Shaping a nanobody against a bacterial HicB-like antitoxin

The target is a bacterial protein with a HicB-like antitoxin domain: MAEPFPYRIVIRWSDEDSSYIAEVPELPGCMADGPTPEAATKEAKKAAQLWIEVAKKEKREIPEPIDKRRYSGKFVVRVPPELHRELDFEAKSQKVSLNRLVTLKLAS

The starting binder is a nanobody of 122 residues: QVQLQESGGGLVQAGGSLRLSCAASGNTFRIQYMGWYRQAPGKEREFVAGIYIGGDPFYADSVKGRFTISRDNAKNTVYLQMNSLKPEDTAVYYCAVYKLRRDGGGGFDDYWGQGTQVTVSS

Backbone model:
Amino acid sequence: MAEPFPYRIVIRWSDEDSSYIAEVPELPGCMADGPTPEAATKEAKKAAQLWIEVAKKEKREIPEPIDKRRYSGKFVVRVPPELHRELDFEAKSQKVSLNRLVTLKLAS
Amino acid sequence: QVQLQESGGGLVQAGGSLRLSCAASGNTFRIQYMGWYRQAPGKEREFVAGIYIGGDPFYADSVKGRFTISRDNAKNTVYLQMNSLKPEDTAVYYCAVYKLRRDGGGGFDDYWGQGTQVTVSS
């Protein structure tokens, strides 16, 4: 019997890992990969079950789906190493934090 | 399957620090979760800290602010930096990894190390 999965799953391709990466934004750190978007999604749902089981053992609140709560403004991305170096250099050259620089670029 | 080797335990005075390491070997491709657990004599094993492959560590309330978990995915190694140690932190510390079952209907397989003793004297 399939259970509903109320959380979002975000898929991207990763050149570094040569695979599709699936993340569950509402469950920080929950991610998986696969050779296809479909496989990555399936693995991410399994990873979410693990995340929730650990949260229950720790007796902590399980996050509500993001559509039903305020956005935190925090998310994680993985970028090619060359881009990471360019962003770090540019942030230092402009004397701003990496967060500030990335925010300006995403807003354009 | 997966073999785990803990290191870094020992005897330390209250207020001191220790750093535990746990290296995973064998069939380690993309272990999803690594964590630290501890068991004091006569008590049940309890969760200390965990970290997923994507990061974002989390901790038991009793160790928040004092312990820091991190992992090196390239080395399949998890670390536990333990600061401001207290006598109640005395326990055998176990490393655990969880791998998702490949084609089953949910669940995961867990693998455990043999443990490393941490003793905090007053």
């Amino acid at each position: 019997m399939a259970e509903p999965f109320p959380y979002r799953i975000v898929i991207r391709w990763s050149d570094e890992d040569s695979s599709y990466i699936a993340e569950v934004p509402e469950l920080p750190g929950c991610m998986a990969d696969g050779p296809t978007p479909e496989a990555a999604t399936k693995e991410a749902k399994k990873a979410a079950q693990l995340w929730i089981e650990v949260a229950k053992k720790e007796k902590r609140e399980i996050p509500e789906p993001i559509d039903k709560r305020r956005y935190s403004g925090k998310f994680v991305v993985r970028v090619p190493p060359e881009l990471h170096r360019e962003l770090d250099f540019e942030a230092k050259s402009q004397k701003v934090s990496l967060n500030r620089l990335v925010t300006l670029k995403l807003a354009s | 399957q997966v073999q785990l080797q803990e290191s870094g335990g020992g005897l330390v005075q209250a207020g001191g620090s220790l750093r535990l390491s746990c290296a995973a070997s064998g069939n380690t491709f993309r272990i999803q979760y690594m964590g630290w657990y501890r068991q004091a004599p006569g008590k049940e094993r309890e969760f200390v800290a965990g970290i997923y492959i994507g990061g974002d560590p989390f901790y038991a309330d009793s160790v928040k602010g004092r312990f820091t978990i991190s992992r090196d995915n390239a080395k399949n190694t998890v670390y536990l930096q333990m600061n401001s140690l207290k006598p109640e932190d005395t326990a055998v510390y176990y490393c655990a990894v969880y791998k998702l079952r490949r084609d089953g209907g949910g669940g995961f397989d867990d693998y455990w190390g043999q443990g490393t003793q941490v003793t905090v004297s007053s």

The site centers on a helical stretch of the target, from E43 to E58, flanked by M31 in a strand and P28, G29 and R60 in loops. The nanobody meets it with all three CDR loops and framework residue F47, numbered sequentially along the chain. All structures and binding effects here are computed, not measured. Each design is compared with the reference, the best design so far.

The first substitution is G55I in CDR2, where the glycine only grazes the target's G29. The design is predicted to bind much more weakly. It has no reliable pose, but a bulky, branched side chain may crowd the target's loop.

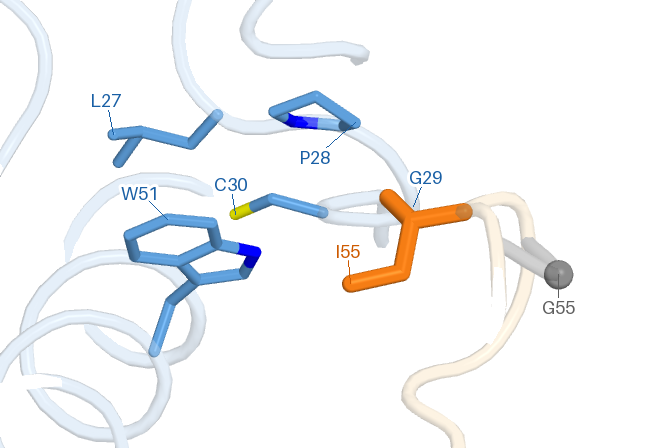
G55I near the target's P28, G29 and W51, with the old side chain gray, the new one orange and target residues blue. Only one of the repeated predictions is pictured each time, with dashes for its possible hydrogen bonds; the text counts only contacts that most of the models share.

I53T changes a CDR2 isoleucine that rests against the target's M31. Predicted affinity is lower, and the binder's placement is uncertain. The smaller, more polar threonine is probably a poorer partner for a greasy methionine.

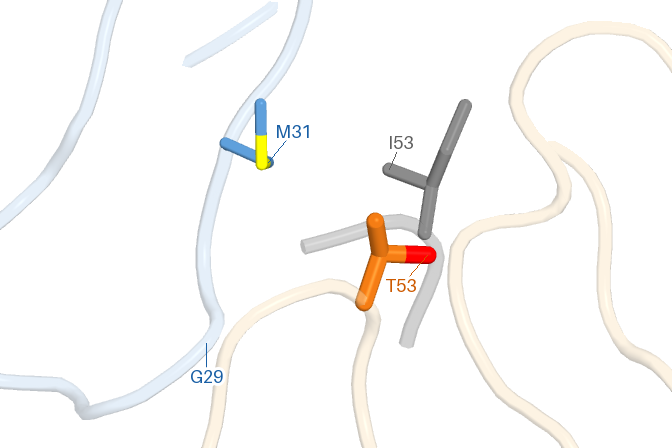
I53T beside the target's G29 and M31.

R30L replaces a CDR1 arginine that has no consistent contact with the target. Predicted affinity is about the same. The leucine brushes the target's D33 and E43, acidic residues that offer it little, and the reference keeps R30.

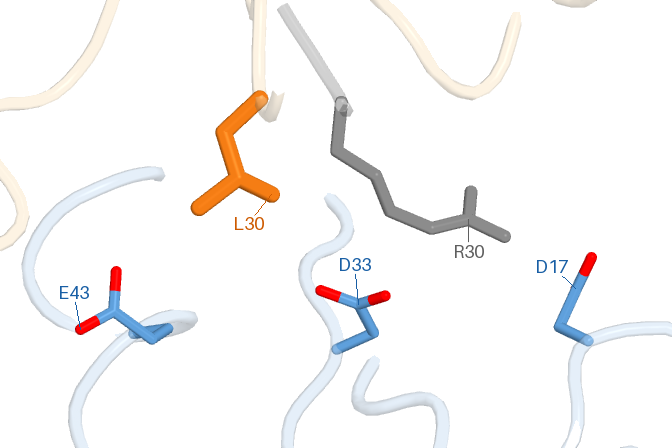
R30L with the target's D17, D33 and E43.

In CDR3, G107R puts a long, charged side chain on a glycine that makes no lasting target contact. This design is predicted to bind more weakly. No dependable pose emerges, and the contacts don't explain the loss.

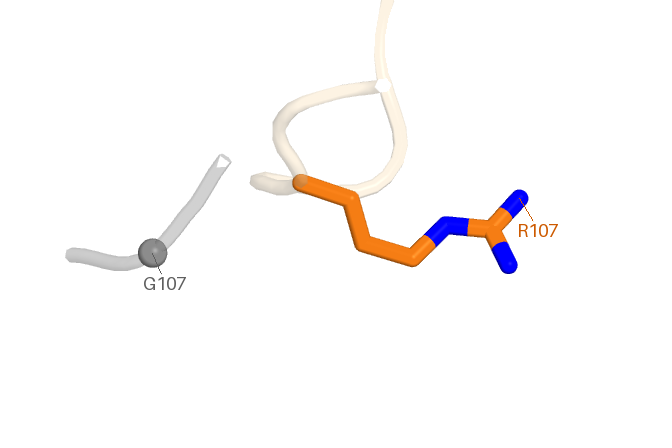
G107R, with no target residue close enough to draw.

Y52L alters a CDR2 tyrosine that lies against the target's G29 and W51 and hydrogen-bonds to the W51 backbone. Predicted affinity falls sharply, leaving no trustworthy pose. Leucine is hydrophobic, but it likely cannot cover this surface as a broad, flat ring does.

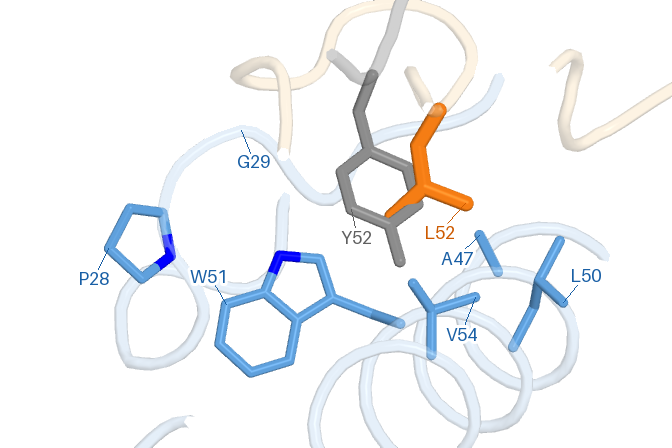
Y52L among the target's G29, L50, W51 and V54.

The CDR3 leucine changed by L100M sits against K46, A47 and L50 on the target's helix. With methionine, predicted affinity is lower and the pose is unresolved. Both side chains are nonpolar, so the compact, branched shape of leucine may be what suits this patch.

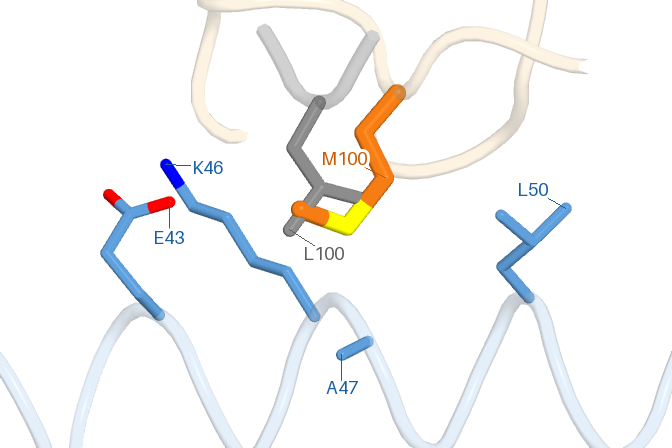
L100M with the target's K46, A47 and L50.

G55T returns to the glycine that skims the target's G29. The design is predicted to bind more weakly, with no settled placement. Threonine is smaller and more polar than isoleucine, yet it may still be too much for this turn.

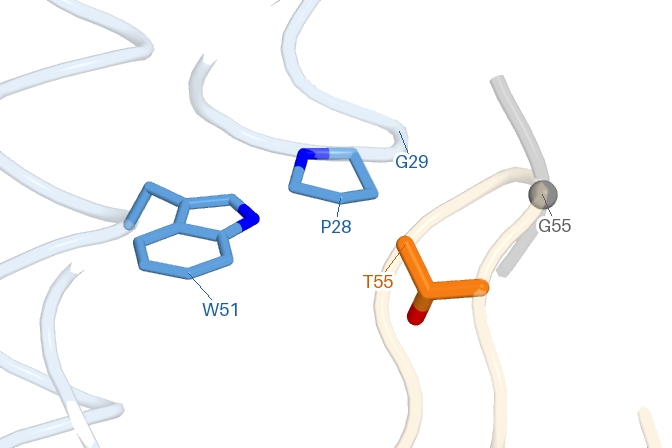
G55T near the target's P28, G29 and W51.

G107Y tries an aromatic ring at the CDR3 glycine that stays clear of the target. Predicted affinity is lower, and the complex cannot be modelled with confidence. Since arginine and tyrosine both lose ground, the loop may need glycine's flexibility here.

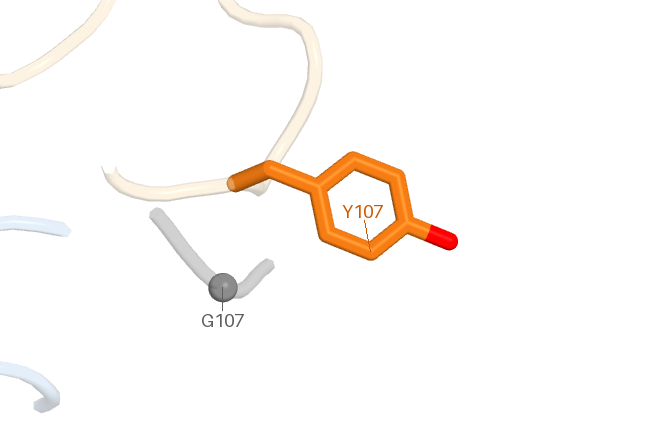
G107Y, with no target residue within drawing range.

G55Q gives the glycine at the edge of the target's G29 a longer, polar side chain. Binding is predicted to be far weaker, again without a credible pose. Glutamine fares about as badly as isoleucine, which points to size more than polarity.

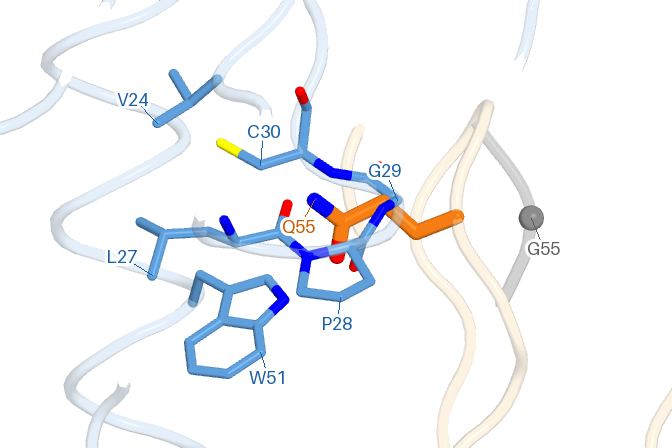
G55Q with the target's L27, P28, G29, C30 and W51.

G55S adds just a small hydroxyl-bearing side chain at the same light contact with the target's G29. Predicted affinity is lower here too, and the pose remains uncertain. All four replacements lose, the larger two most heavily, suggesting that the turn has little room or needs a backbone shape that favors glycine.

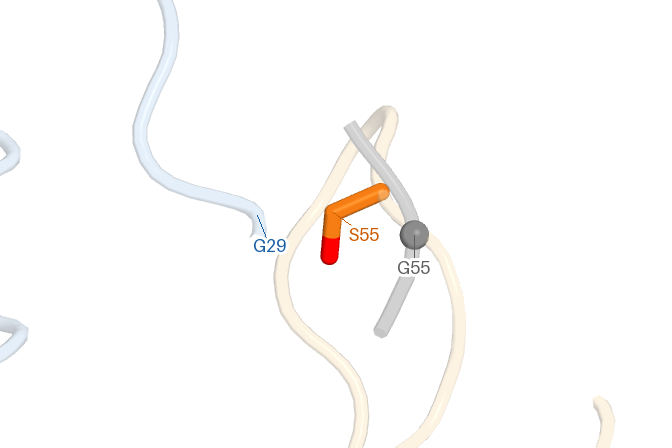
G55S beside the target's G29.

F108Y adds a hydroxyl to a CDR3 phenylalanine that leans on the target's L50 and E53. The design is predicted to bind more tightly and becomes the reference. Tyrosine keeps both contacts and gains a hydrogen bond to the target's K57. The likely benefit is a polar tip that reaches the lysine while the ring stays in place.

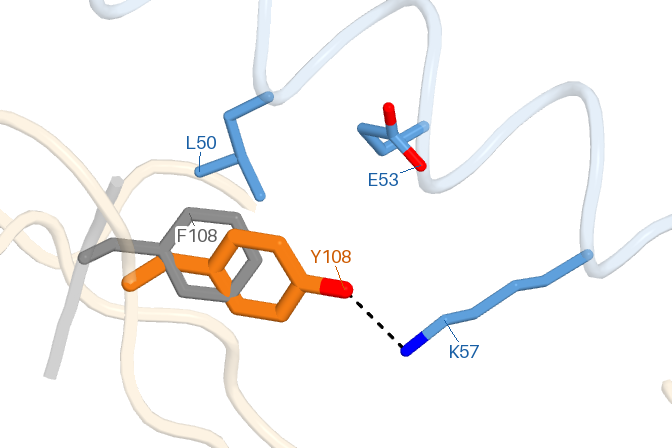
F108Y with the target's L50, E53 and K57.

Y52F removes a hydroxyl from CDR2. In the current reference, Y52 touches the target's G29, W51 and R60, with hydrogen bonds to R60 and the W51 backbone. Predicted affinity is higher, so F52 is carried forward alongside Y108. Both hydrogen bonds go, but the ring stays against G29 and W51, and both it and the binder's F58 gain contact with the target's V54. Better nonpolar packing seems to outweigh the lost bonds, which may barely have repaid the cost of taking a hydroxyl out of water.

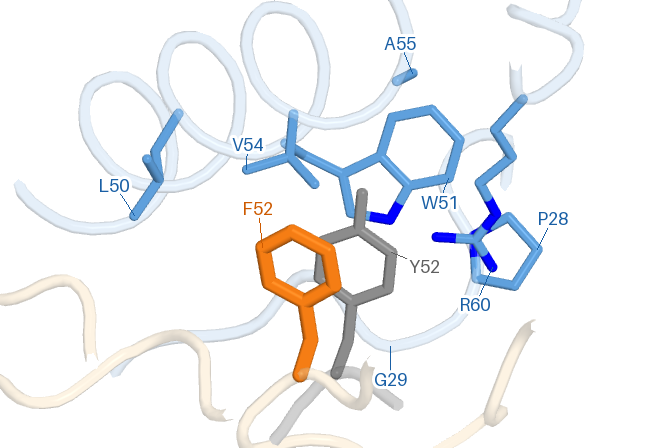
Y52F among the target's G29, W51, V54 and R60.

D56G strips the side chain from a CDR2 aspartate that contacts the target's P28 and holds R60 through a salt bridge and a backbone hydrogen bond. This design is predicted to bind more tightly and takes over as the reference. Only the backbone bond to R60 remains. The contacts alone don't explain the gain, though an exposed salt bridge is often worth little, and glycine may let the loop settle more comfortably.

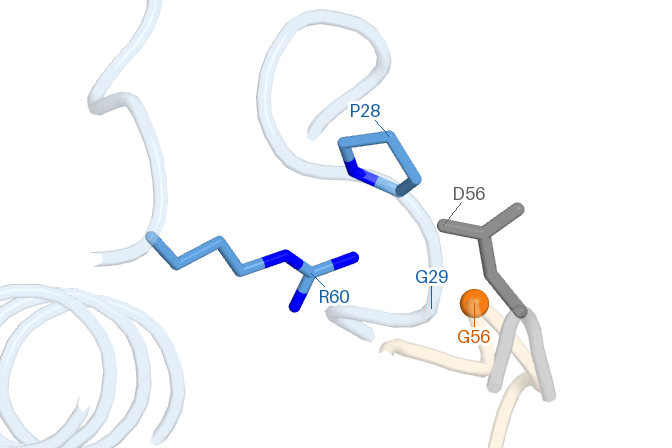
D56G with the target's P28, G29 and R60.

G54R changes the CDR2 glycine whose backbone hydrogen-bonds to the backbone of the target's G29. Predicted affinity is much lower, and no convincing pose is found. Such a bond brings the two chains close together, probably too close to admit an arginine.

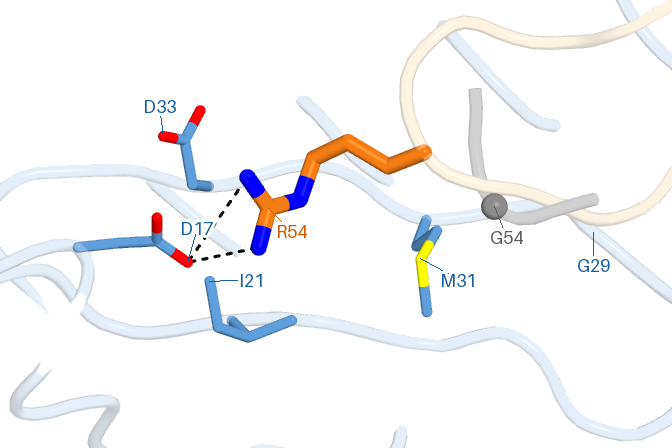
G54R near the target's D17, G29, M31 and D33.

G106S modifies a CDR3 glycine with no regular target contact. Predicted binding is essentially unchanged, and the substitution is not kept. The serine makes no lasting contact either. A backbone hydrogen bond appears between the binder's R101 and the target's K46, without evident benefit.

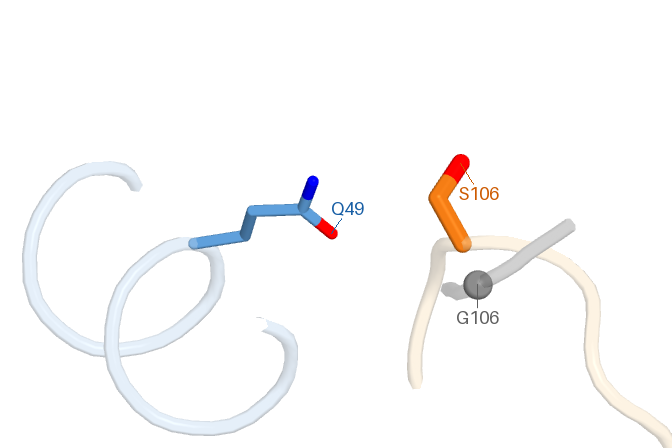
G106S near the target's Q49.

G56P places a rigid residue where the reference's glycine makes a backbone hydrogen bond to the target's R60. The design is predicted to bind more weakly. Proline touches the target's P28, while the binder's F52 reaches L50 and its G55 forms a backbone bond with G29, but the bond to R60 is gone. Aspartate and glycine both keep that bond, so proline may hold the backbone in a shape that cannot make it.

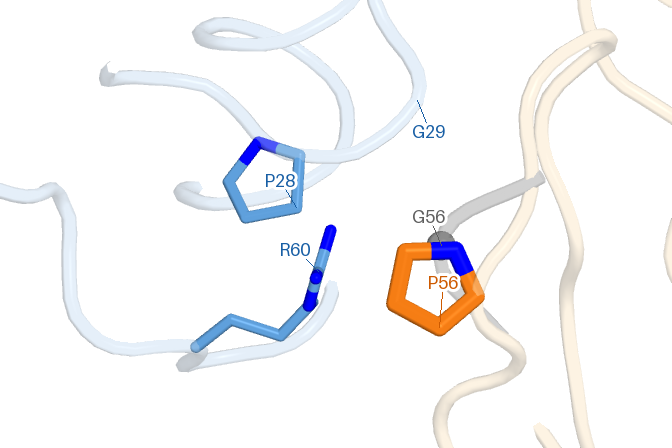
G56P with the target's P28, G29 and R60.

F52L replaces the ring that lies against the target's G29, W51 and V54. Predicted affinity drops steeply, and the binder cannot be placed reliably. Leucine does badly in place of either tyrosine or phenylalanine, which supports the idea that this position needs an aromatic ring.

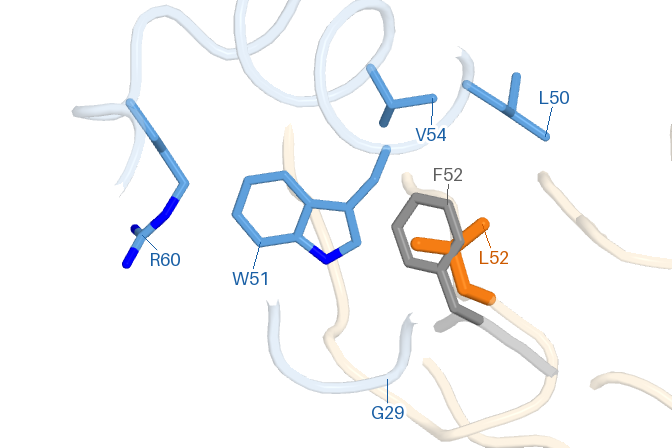
F52L among the target's G29, W51 and V54.

The best design overall combines F108Y, Y52F and D56G: QVQLQESGGGLVQAGGSLRLSCAASGNTFRIQYMGWYRQAPGKEREFVAGIFIGGGPFYADSVKGRFTISRDNAKNTVYLQMNSLKPEDTAVYYCAVYKLRRDGGGGYDDYWGQGTQVTVSS

It is predicted to bind much more tightly than the starting nanobody, although its modelled interface is only moderately confident.

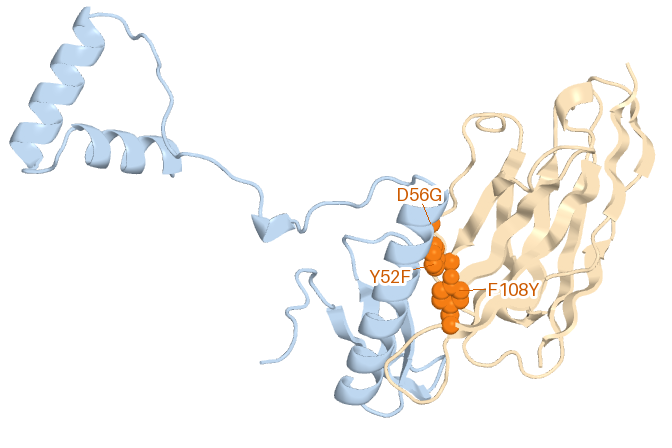
The whole final complex, with the target pale blue, the binder pale orange and side chains that differ from the start as orange spheres.

The predictions favor a binder that covers the target's nonpolar patches with well-fitting side chains. That means an aromatic ring at binder position 52, preferably phenylalanine, against G29, W51 and V54, isoleucine at 53 against M31, and leucine at 100 against K46, A47 and L50. Tyrosine at 108 is favored, resting on L50 and hydrogen-bonding to K57. The binder's Y33, F47, F58 and Y98 complete the aromatic cover of the helix, and its Q32 and R30 reach the target's M31 backbone and E43 in the final model. Of these six, only R30 is varied, with little effect in the starting design.

Along the target's loops, the predictions favor glycine at binder positions 54, 55 and 56, with backbone hydrogen bonds to G29 and R60. They argue against leucine at 52, threonine at 53, arginine at 54, added side chains at 55, proline at 56, methionine at 100 and large residues at 107. Here, a snug ring and an unencumbered backbone appear to matter more than keeping every hydrogen bond or salt bridge.